The starting design was a 64-residue minibinder set against an AB hydrolase-1 domain-containing protein from Paenibacillus sp. AR247. All structures and binding effects described here were predicted rather than measured.

Target sequence (possibly one domain of the protein): MDDLTNTTQGGLSMSEKKCGYEKVNGLNMYYEIHGSGKPLILLHGQFATASMFDPILPELALHRQVVLIEQQGHGHTADINRPLSFAQMGRDTAELVSQLGITEADVFGYSAGGTVALHLAKSNPHLVRKLALASTIYSMDGYFPYIVEGIKHASADAFPLQMRQFGN

Starting binder sequence: MDQEFLKTVLTALRMLVDDPEEAKKVSPDSIVEERTEGNVSVLKVRVPRGGKLIDIMVIIVDNN

The predicted pose of the binder on its target:
Amino acid sequence: MDDLTNTTQGGLSMSEKKCGYEKVNGLNMYYEIHGSGKPLILLHGQFATASMFDPILPELALHRQVVLIEQQGHGHTADINRPLSFAQMGRDTAELVSQLGITEADVFGYSAGGTVALHLAKSNPHLVRKLALASTIYSMDGYFPYIVEGIKHASADAFPLQMRQFGN
Amino acid sequence: MDQEFLKTVLTALRMLVDDPEEAKKVSPDSIVEERTEGNVSVLKVRVPRGGKLIDIMVIIVDNN
């Protein structure tokens, strides 16, 4: 008997977990998949790992296929001799998601993971259905026009400006 | 890492993605400011952290 439809009702809350690695642009890139349903990609912040989402993961996985990844040099994904770049992390994410057979997803990003999510959405408009990101850095006047232009236009310059405005 | 704060933030993102109109109806005082252009919305959202309220920036893009 398959208990997947009953994961919400008892001690079987983690029955649909899969994790592994895929070769992505020279990385051995770590991922986890929890639950089933419409795909939802969660992108961690700088100096974090997939585990930052643990507090909400059981709730999300009840209704969604939650995909967690770890970027170059974070958690289980070993670094390689290549500079870190949010644009490259976006490309790595797109390739990993494609290798997993996912053609459309919602994307959540926090802090630096939000910047990666913006790059992902800009470069892969058909992949990203809805994008939701949050940051504790606030400036509606400073970020709103920049964010809108970055999404509307496929411009490589959007990333350097976002880095200067968000700081480090 | 403040796990309770992060859970609150991520719950807000989930609600705004799943049903933005319902999210705004159930917590109208939490959304302090919103600007929308085309399919991009930028919100200033007030959330609890450590016994006080702070403002965070939330960006929603709907490519639907």

The binder's first helix lay across target Phe53, Ile56, Phe108 and Tyr110. Its third strand paired with a target strand, with binder Met57, Ile59 and Val61 making backbone hydrogen bonds to target Ser135, Leu133 and Leu131. Its first two strands covered target Met140 and the helix carrying target Phe144 and Ile151.

Each mutant was made from, and compared with, the best design so far, termed the baseline. Residues below belong to the binder unless marked as the target's.

## Mutant 1: Leu13Val

Leu13Val brought a large predicted loss in complex formation. In the first helix, Leu13 had reached target Phe108, Ala132, Leu133 and Ala134, whereas valine kept only the phenylalanine. The shorter, β-branched side chain probably underfilled this hydrophobic patch and suited the helix less well.

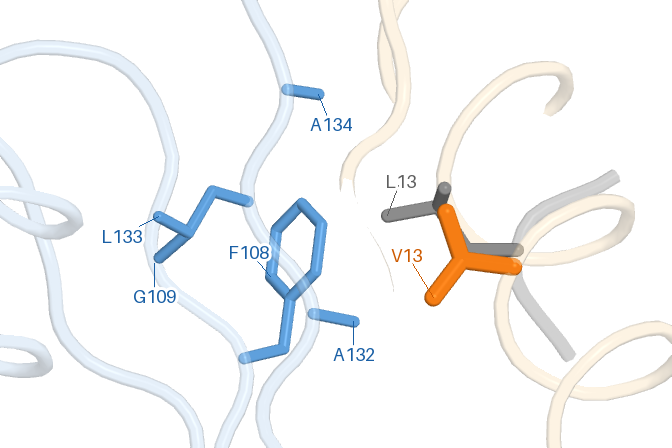
Leu13Val near target Phe108, Ala132, Leu133 and Ala134, with the old side chain gray, the new one orange and target residues blue. In every panel, a dashed line is a polar contact in that particular model; the discussion ignores those that don't recur across predictions.

## Mutant 2: Arg35Lys

The binding prediction for Arg35Lys was no change. On the first strand, lysine still touched target Phe144 but gave up arginine's contact with target Met140 and its salt bridge to target Asp141. Those interactions therefore appeared dispensable in this design.

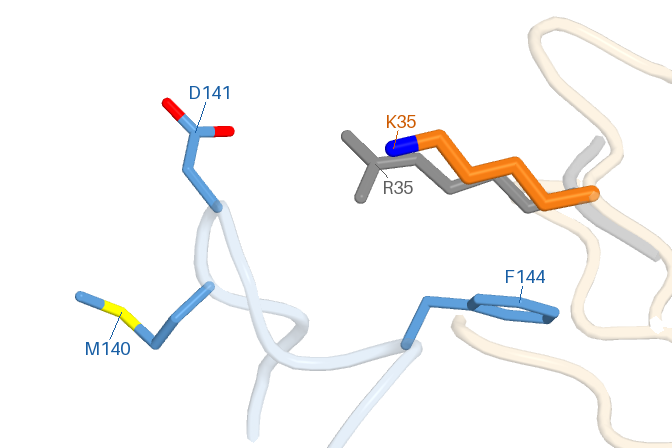
Arg35Lys with target Met140, Asp141 and Phe144.

## Mutant 3: Ile56Gln

Ile56Gln improved predicted binding and entered the baseline. Both side chains at this third-strand position only grazed the target around Ser135 and Thr136, so local contacts did not explain the gain. The binder shifted, however: Asp2 formed a salt bridge to target Lys130 and Phe5 met target Asp106, while Gln3 left target Pro55 and Leu6 left target Met52 and Tyr110. The benefit may have come from this reseating of the helix.

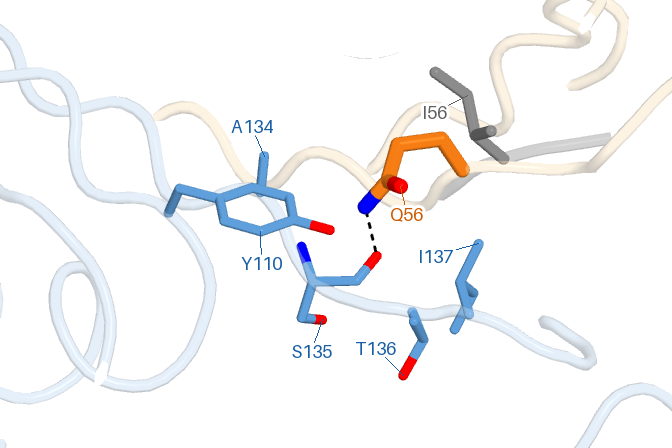
Ile56Gln beside target Tyr110, Ser135, Thr136 and Ile137.

## Mutant 4: Asp2Glu and Asp62Glu

The Asp2Glu, Asp62Glu mutant was predicted to bind far less strongly than the baseline. Near the N terminus, Asp2 had formed salt bridges with target Arg129 and Lys130, and third-strand Asp62 had paired with the same lysine. Neither glutamate held a lasting contact, and the binder moved. Since charge was conserved, side-chain length probably mattered at one or both sites.

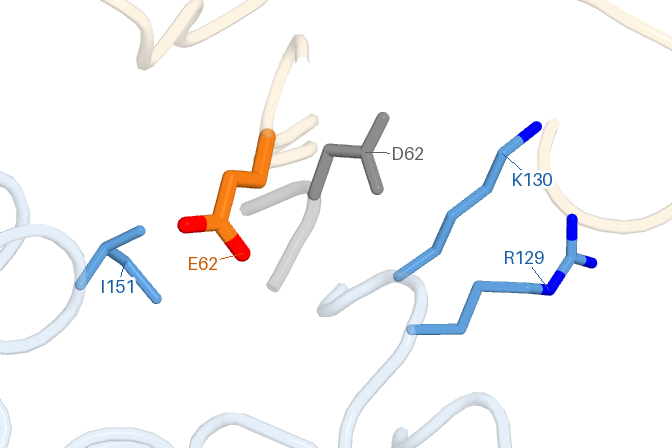
Asp62Glu with target Arg129 and Lys130.

## Mutant 5: Phe5Leu

The computed outcome of Phe5Leu was a loss of binding. The ring had extended from the helix over target Asp106, Lys130, Leu131 and Ala132, of which leucine touched only the lysine. A broad, flat side chain seemed to cover these strands better.

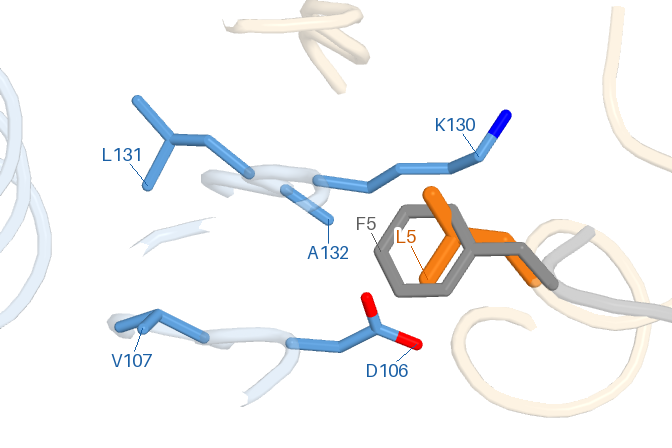
Phe5Leu with target Asp106, Lys130, Leu131 and Ala132.

## Mutant 6: Arg14Tyr and Val61Phe

Arg14Tyr with Val61Phe weakened the modelled complex. Tyrosine removed the helix's salt bridge to target Glu59 and merely brushed target Ile56. Phe61 kept valine's strand pairing and packing and also reached target Ser155. Either the lost charge or the added bulk could have been responsible.

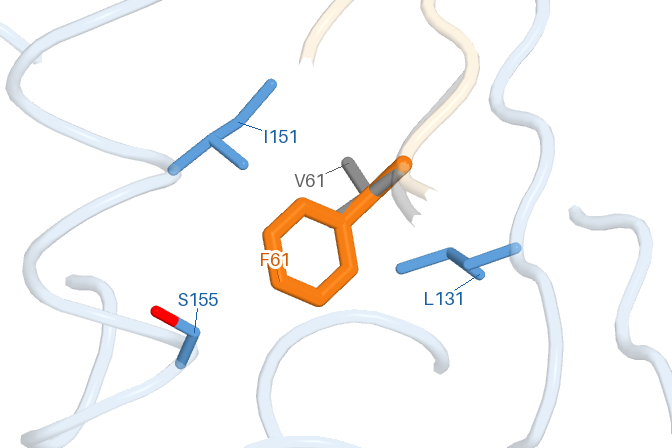
Val61Phe with target Leu131, Ile151 and Ser155.

## Mutant 7: Gly50Asp

For Gly50Asp, the prediction was unchanged binding. Neither residue at this loop position consistently touched the target, which probably explained why the added charge was tolerated.

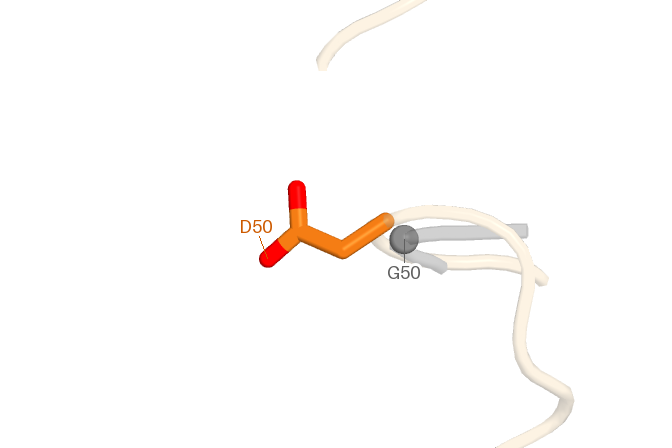
Gly50Asp, with no target residue near enough to be drawn.

## Mutant 8: Val61Ala

Val61Ala was neutral for predicted binding. Alanine lost valine's packing against target Leu131 and Ile151 but kept the backbone hydrogen bond to the leucine. The valine side chain apparently added little to the strand pairing.

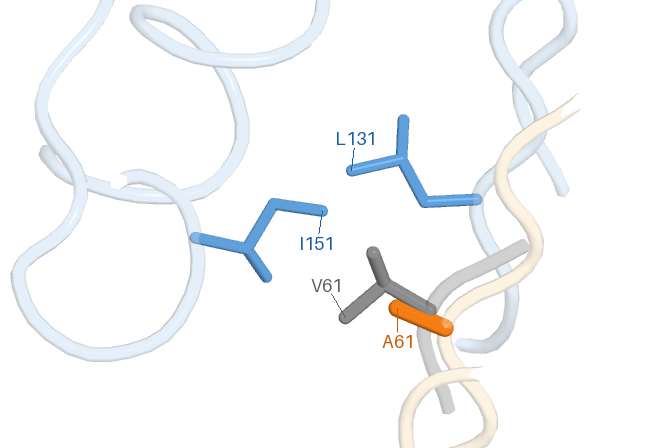
Val61Ala with target Leu131 and Ile151.

## Mutant 9: Val40Gln

The Val40Gln mutant was expected to bind about as strongly as the baseline. This second-strand position exchanged target Ile151 for target Phe144. Glu37 lost its salt bridge to target Lys152, while Gln56 gained a hydrogen bond to target Ser135. These changes may have been minor or may have cancelled.

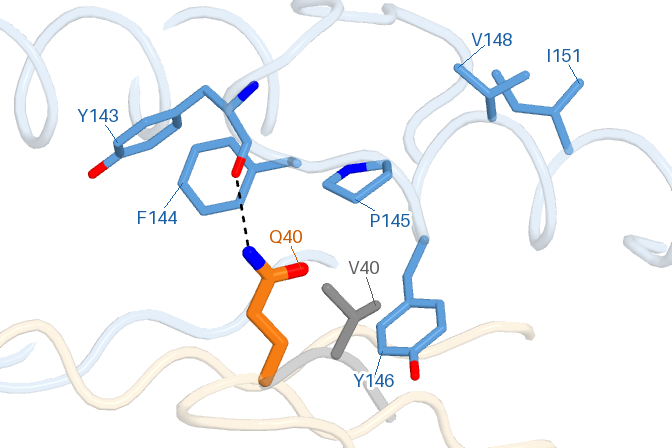
Val40Gln near target Phe144, Val148 and Ile151.

## Mutant 10: Ala12Ile and Asn63Leu

The predicted outcome of Ala12Ile with Asn63Leu was a gain in binding, and both were carried forward. In the helix, Ala12 had touched only target Phe108, whereas isoleucine also reached target Leu42, Phe53 and Leu60. Near the C terminus, Leu63 replaced a hydrogen bond to the backbone of target Val128 with packing on that residue, and stayed backbone-bonded to target Arg129. Both edits plausibly buried more nonpolar surface, but their contributions were not separated.

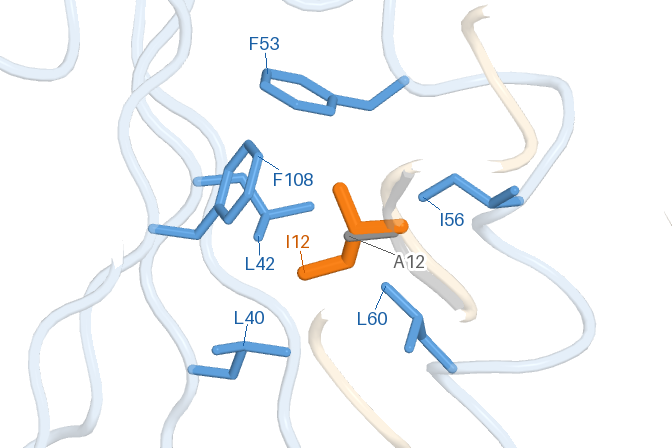
Ala12Ile among target Leu42, Phe53, Leu60 and Phe108.

## Mutant 11: Leu63Phe

Leu63Phe made no real difference to predicted complex formation. The ring extended the packing from target Val128 to target Ala121, Arg129 and Leu131. Asn64 meanwhile lost its backbone hydrogen bond to target Arg129, perhaps offsetting any benefit.

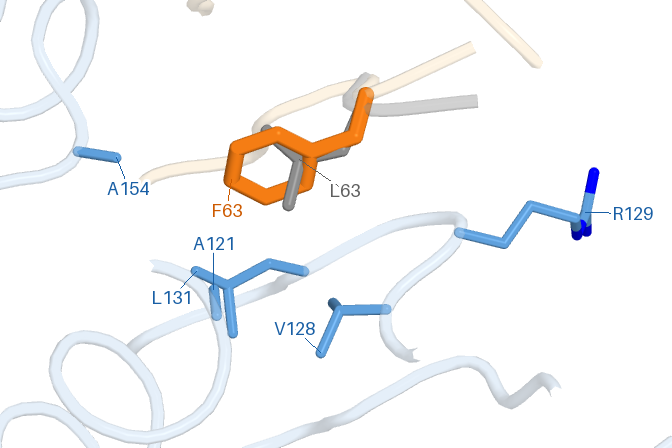
Leu63Phe with target Ala121, Val128, Arg129 and Leu131.

## Mutant 12: Leu63Val

The binding prediction for Leu63Val was no change. Valine retained leucine's contacts with target Val128 and Arg129 and also touched target Leu131. The site appeared to accept nonpolar side chains of different sizes.

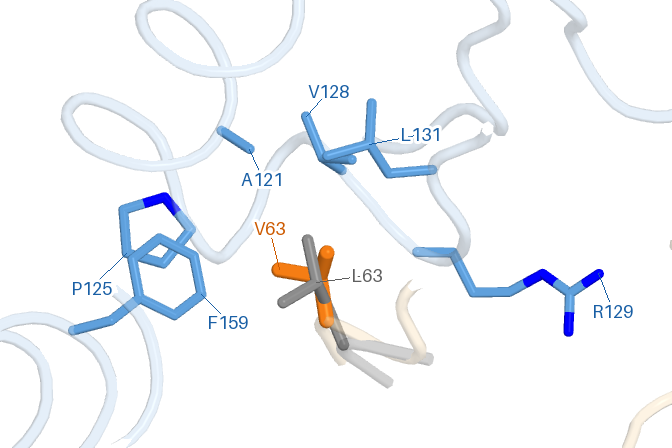
Leu63Val with target Val128, Arg129 and Leu131.

## Mutant 13: Arg14Lys and Leu63Phe

Together, Arg14Lys and Leu63Phe were neutral for modelled binding. Lysine preserved the positive charge and the salt bridge to target Glu59, and Phe63 made the same contacts as when introduced alone.

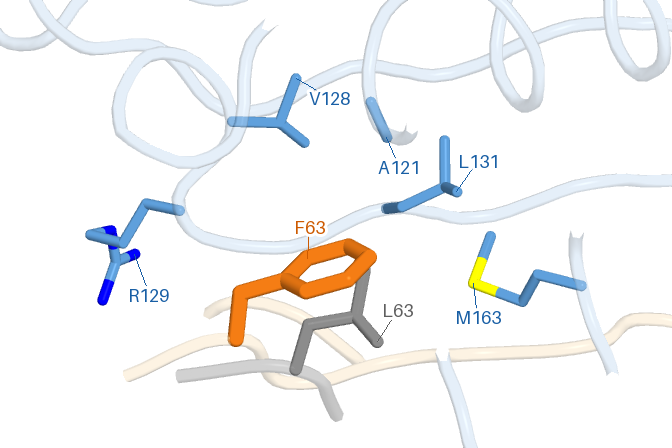
Leu63Phe in the double mutant, near target Ala121, Val128 and Leu131.

## Mutant 14: Met15Glu and Leu63Tyr

The Met15Glu, Leu63Tyr mutant was predicted to bind less strongly than the baseline. Helix residue Met15 had nestled among target Met52, Phe53, Ile56 and Tyr110, but glutamate kept only the isoleucine. Tyr63 packed much as phenylalanine had. A carboxylate in a hydrophobic patch was a plausible cause, although a cost from the tyrosine hydroxyl could not be excluded.

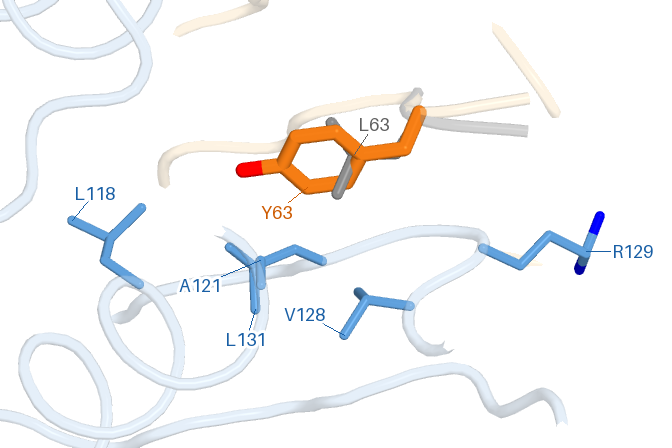
Leu63Tyr with target Ala121, Val128, Arg129 and Leu131.

## Mutant 15: Arg35Leu and Gln56Glu

The computed outcome of Arg35Leu with Gln56Glu was a large loss of binding. Leucine abandoned arginine's contacts with target Met140, Asp141 and Phe144. Glu56 hydrogen-bonded to target Ser135, but the binder shifted and Met57 lost its backbone bond to that serine. Disturbed strand pairing may have contributed, and neither edit could be blamed alone.

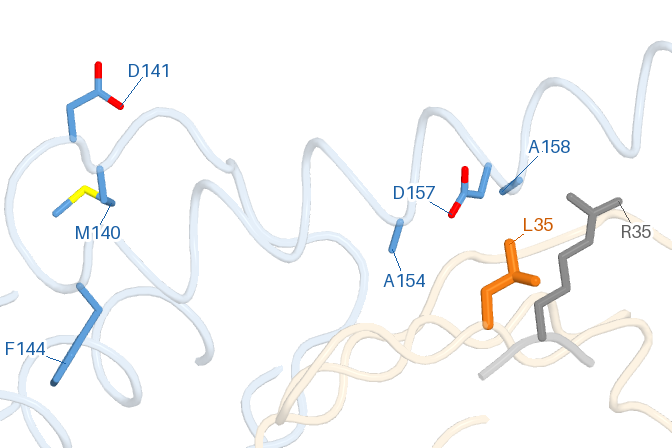
Arg35Leu with target Met140, Asp141, Phe144, Ala154 and Asp157.

## Mutant 16: Leu13Tyr and Met15Ala

Leu13Tyr with Met15Ala impaired predicted complex formation. Position 13 moved from target Phe108 to target Ala134, and Ala15 lost target Met52, Phe53 and Tyr110 while keeping target Ile56. Either edit could have loosened the helix's hydrophobic fit.

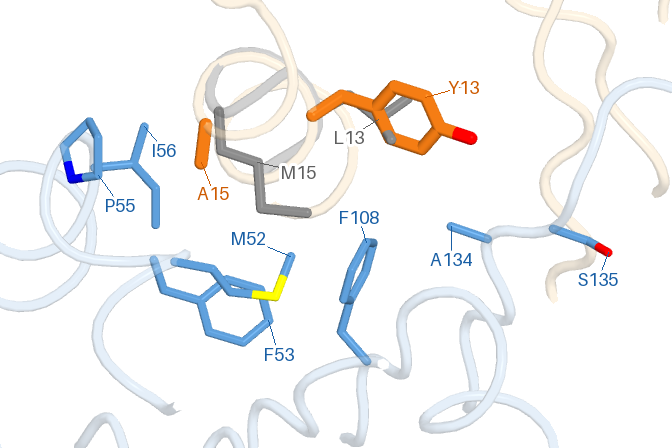
Met15Ala and Leu13Tyr near target Met52, Phe53, Ile56, Phe108 and Ala134.

## Mutant 17: Thr11Ile and Asn64Asp

For Thr11Ile with Asn64Asp, the prediction was unchanged binding. In the helix, Ile11 rested on target Glu59 and Leu60, as threonine had. The terminal Asp64 gained a salt bridge to target Arg129 but lay near target Glu104, so attraction and repulsion may have balanced.

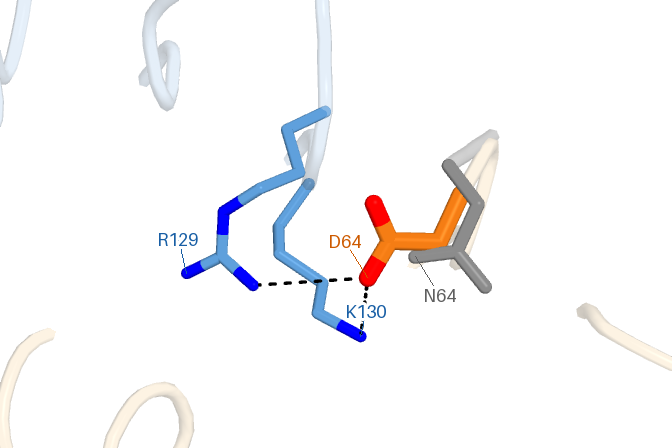
Asn64Asp beside target Arg129 and Lys130.

## Mutant 18: Arg35Glu and Gln56Ile

Arg35Glu with Gln56Ile was unfavorable for predicted binding. Glu35 kept target Phe144 but lost target Met140 and the salt bridge to target Asp141. With isoleucine restored at position 56, the binder drifted toward its starting arrangement: Gln3 returned to target Pro55, and Asp2 left target Arg129 and Lys130. This was consistent with undoing the earlier gain, though the charge reversal may also have mattered.

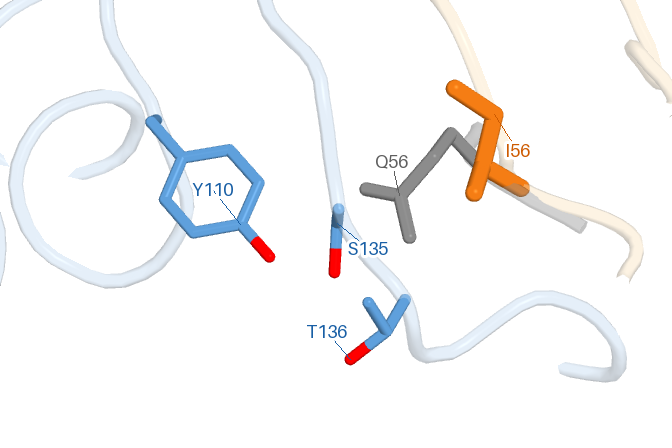
Gln56Ile with target Tyr110, Ser135 and Thr136.

## Mutant 19: Arg14Ser and Lys44Phe

The Arg14Ser, Lys44Phe mutant was expected to bind about as strongly as the baseline. Serine forfeited the salt bridge to target Glu59. On the second strand, Phe44 spread beyond lysine's contact with target Ile137 to target Tyr138, Ser139 and Met140. Either the packing compensated for the bridge, or neither mattered much.

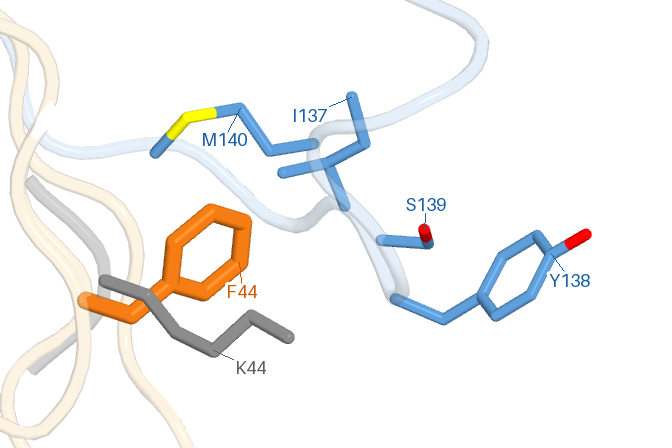
Lys44Phe with target Ile137, Tyr138, Ser139 and Met140.

## Final design and target preferences

Mutant 10, carrying Ala12Ile, Ile56Gln and Asn63Leu, was the best design overall. Its predicted binding was far better than that of the starting design, and its interface was modelled with confidence.

Final binder sequence: MDQEFLKTVLTILRMLVDDPEEAKKVSPDSIVEERTEGNVSVLKVRVPRGGKLIDQMVIIVDLN

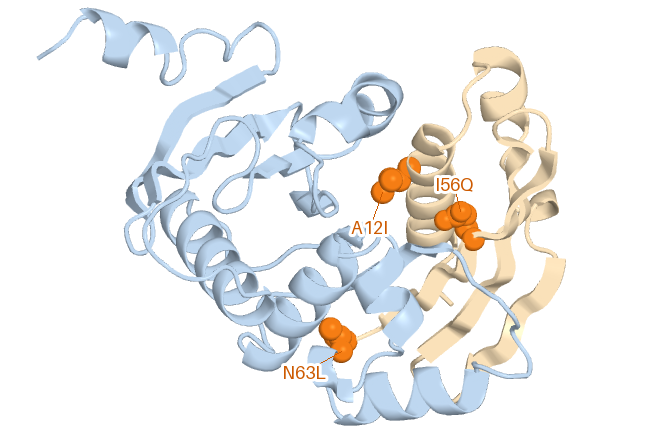
The final complex, with the target pale blue, the binder pale orange and side chains differing from the start as orange spheres.

The predictions favored a hydrophobic helix face, with an aromatic Phe5 over the target's strands and sizeable nonpolar residues (Ile12, Leu13 and Met15) around target Phe53 and Phe108. They also favored backbone pairing through binder positions 57, 59, 61 and 63, glutamine over isoleucine at 56, and aspartates at 2 and 62 beside target Lys130. Position 63 accepted leucine, valine or phenylalanine, 61 accepted alanine, and 14 and 35 accepted lysine.

The single edits to avoid, on these predictions, were those that shrank Phe5 or Leu13. Lengthening both aspartates, introducing aromatics at both 14 and 61, making position 15 acidic or small, and removing the positive charge at 35 were also disfavored, although each was seen only in a double mutant.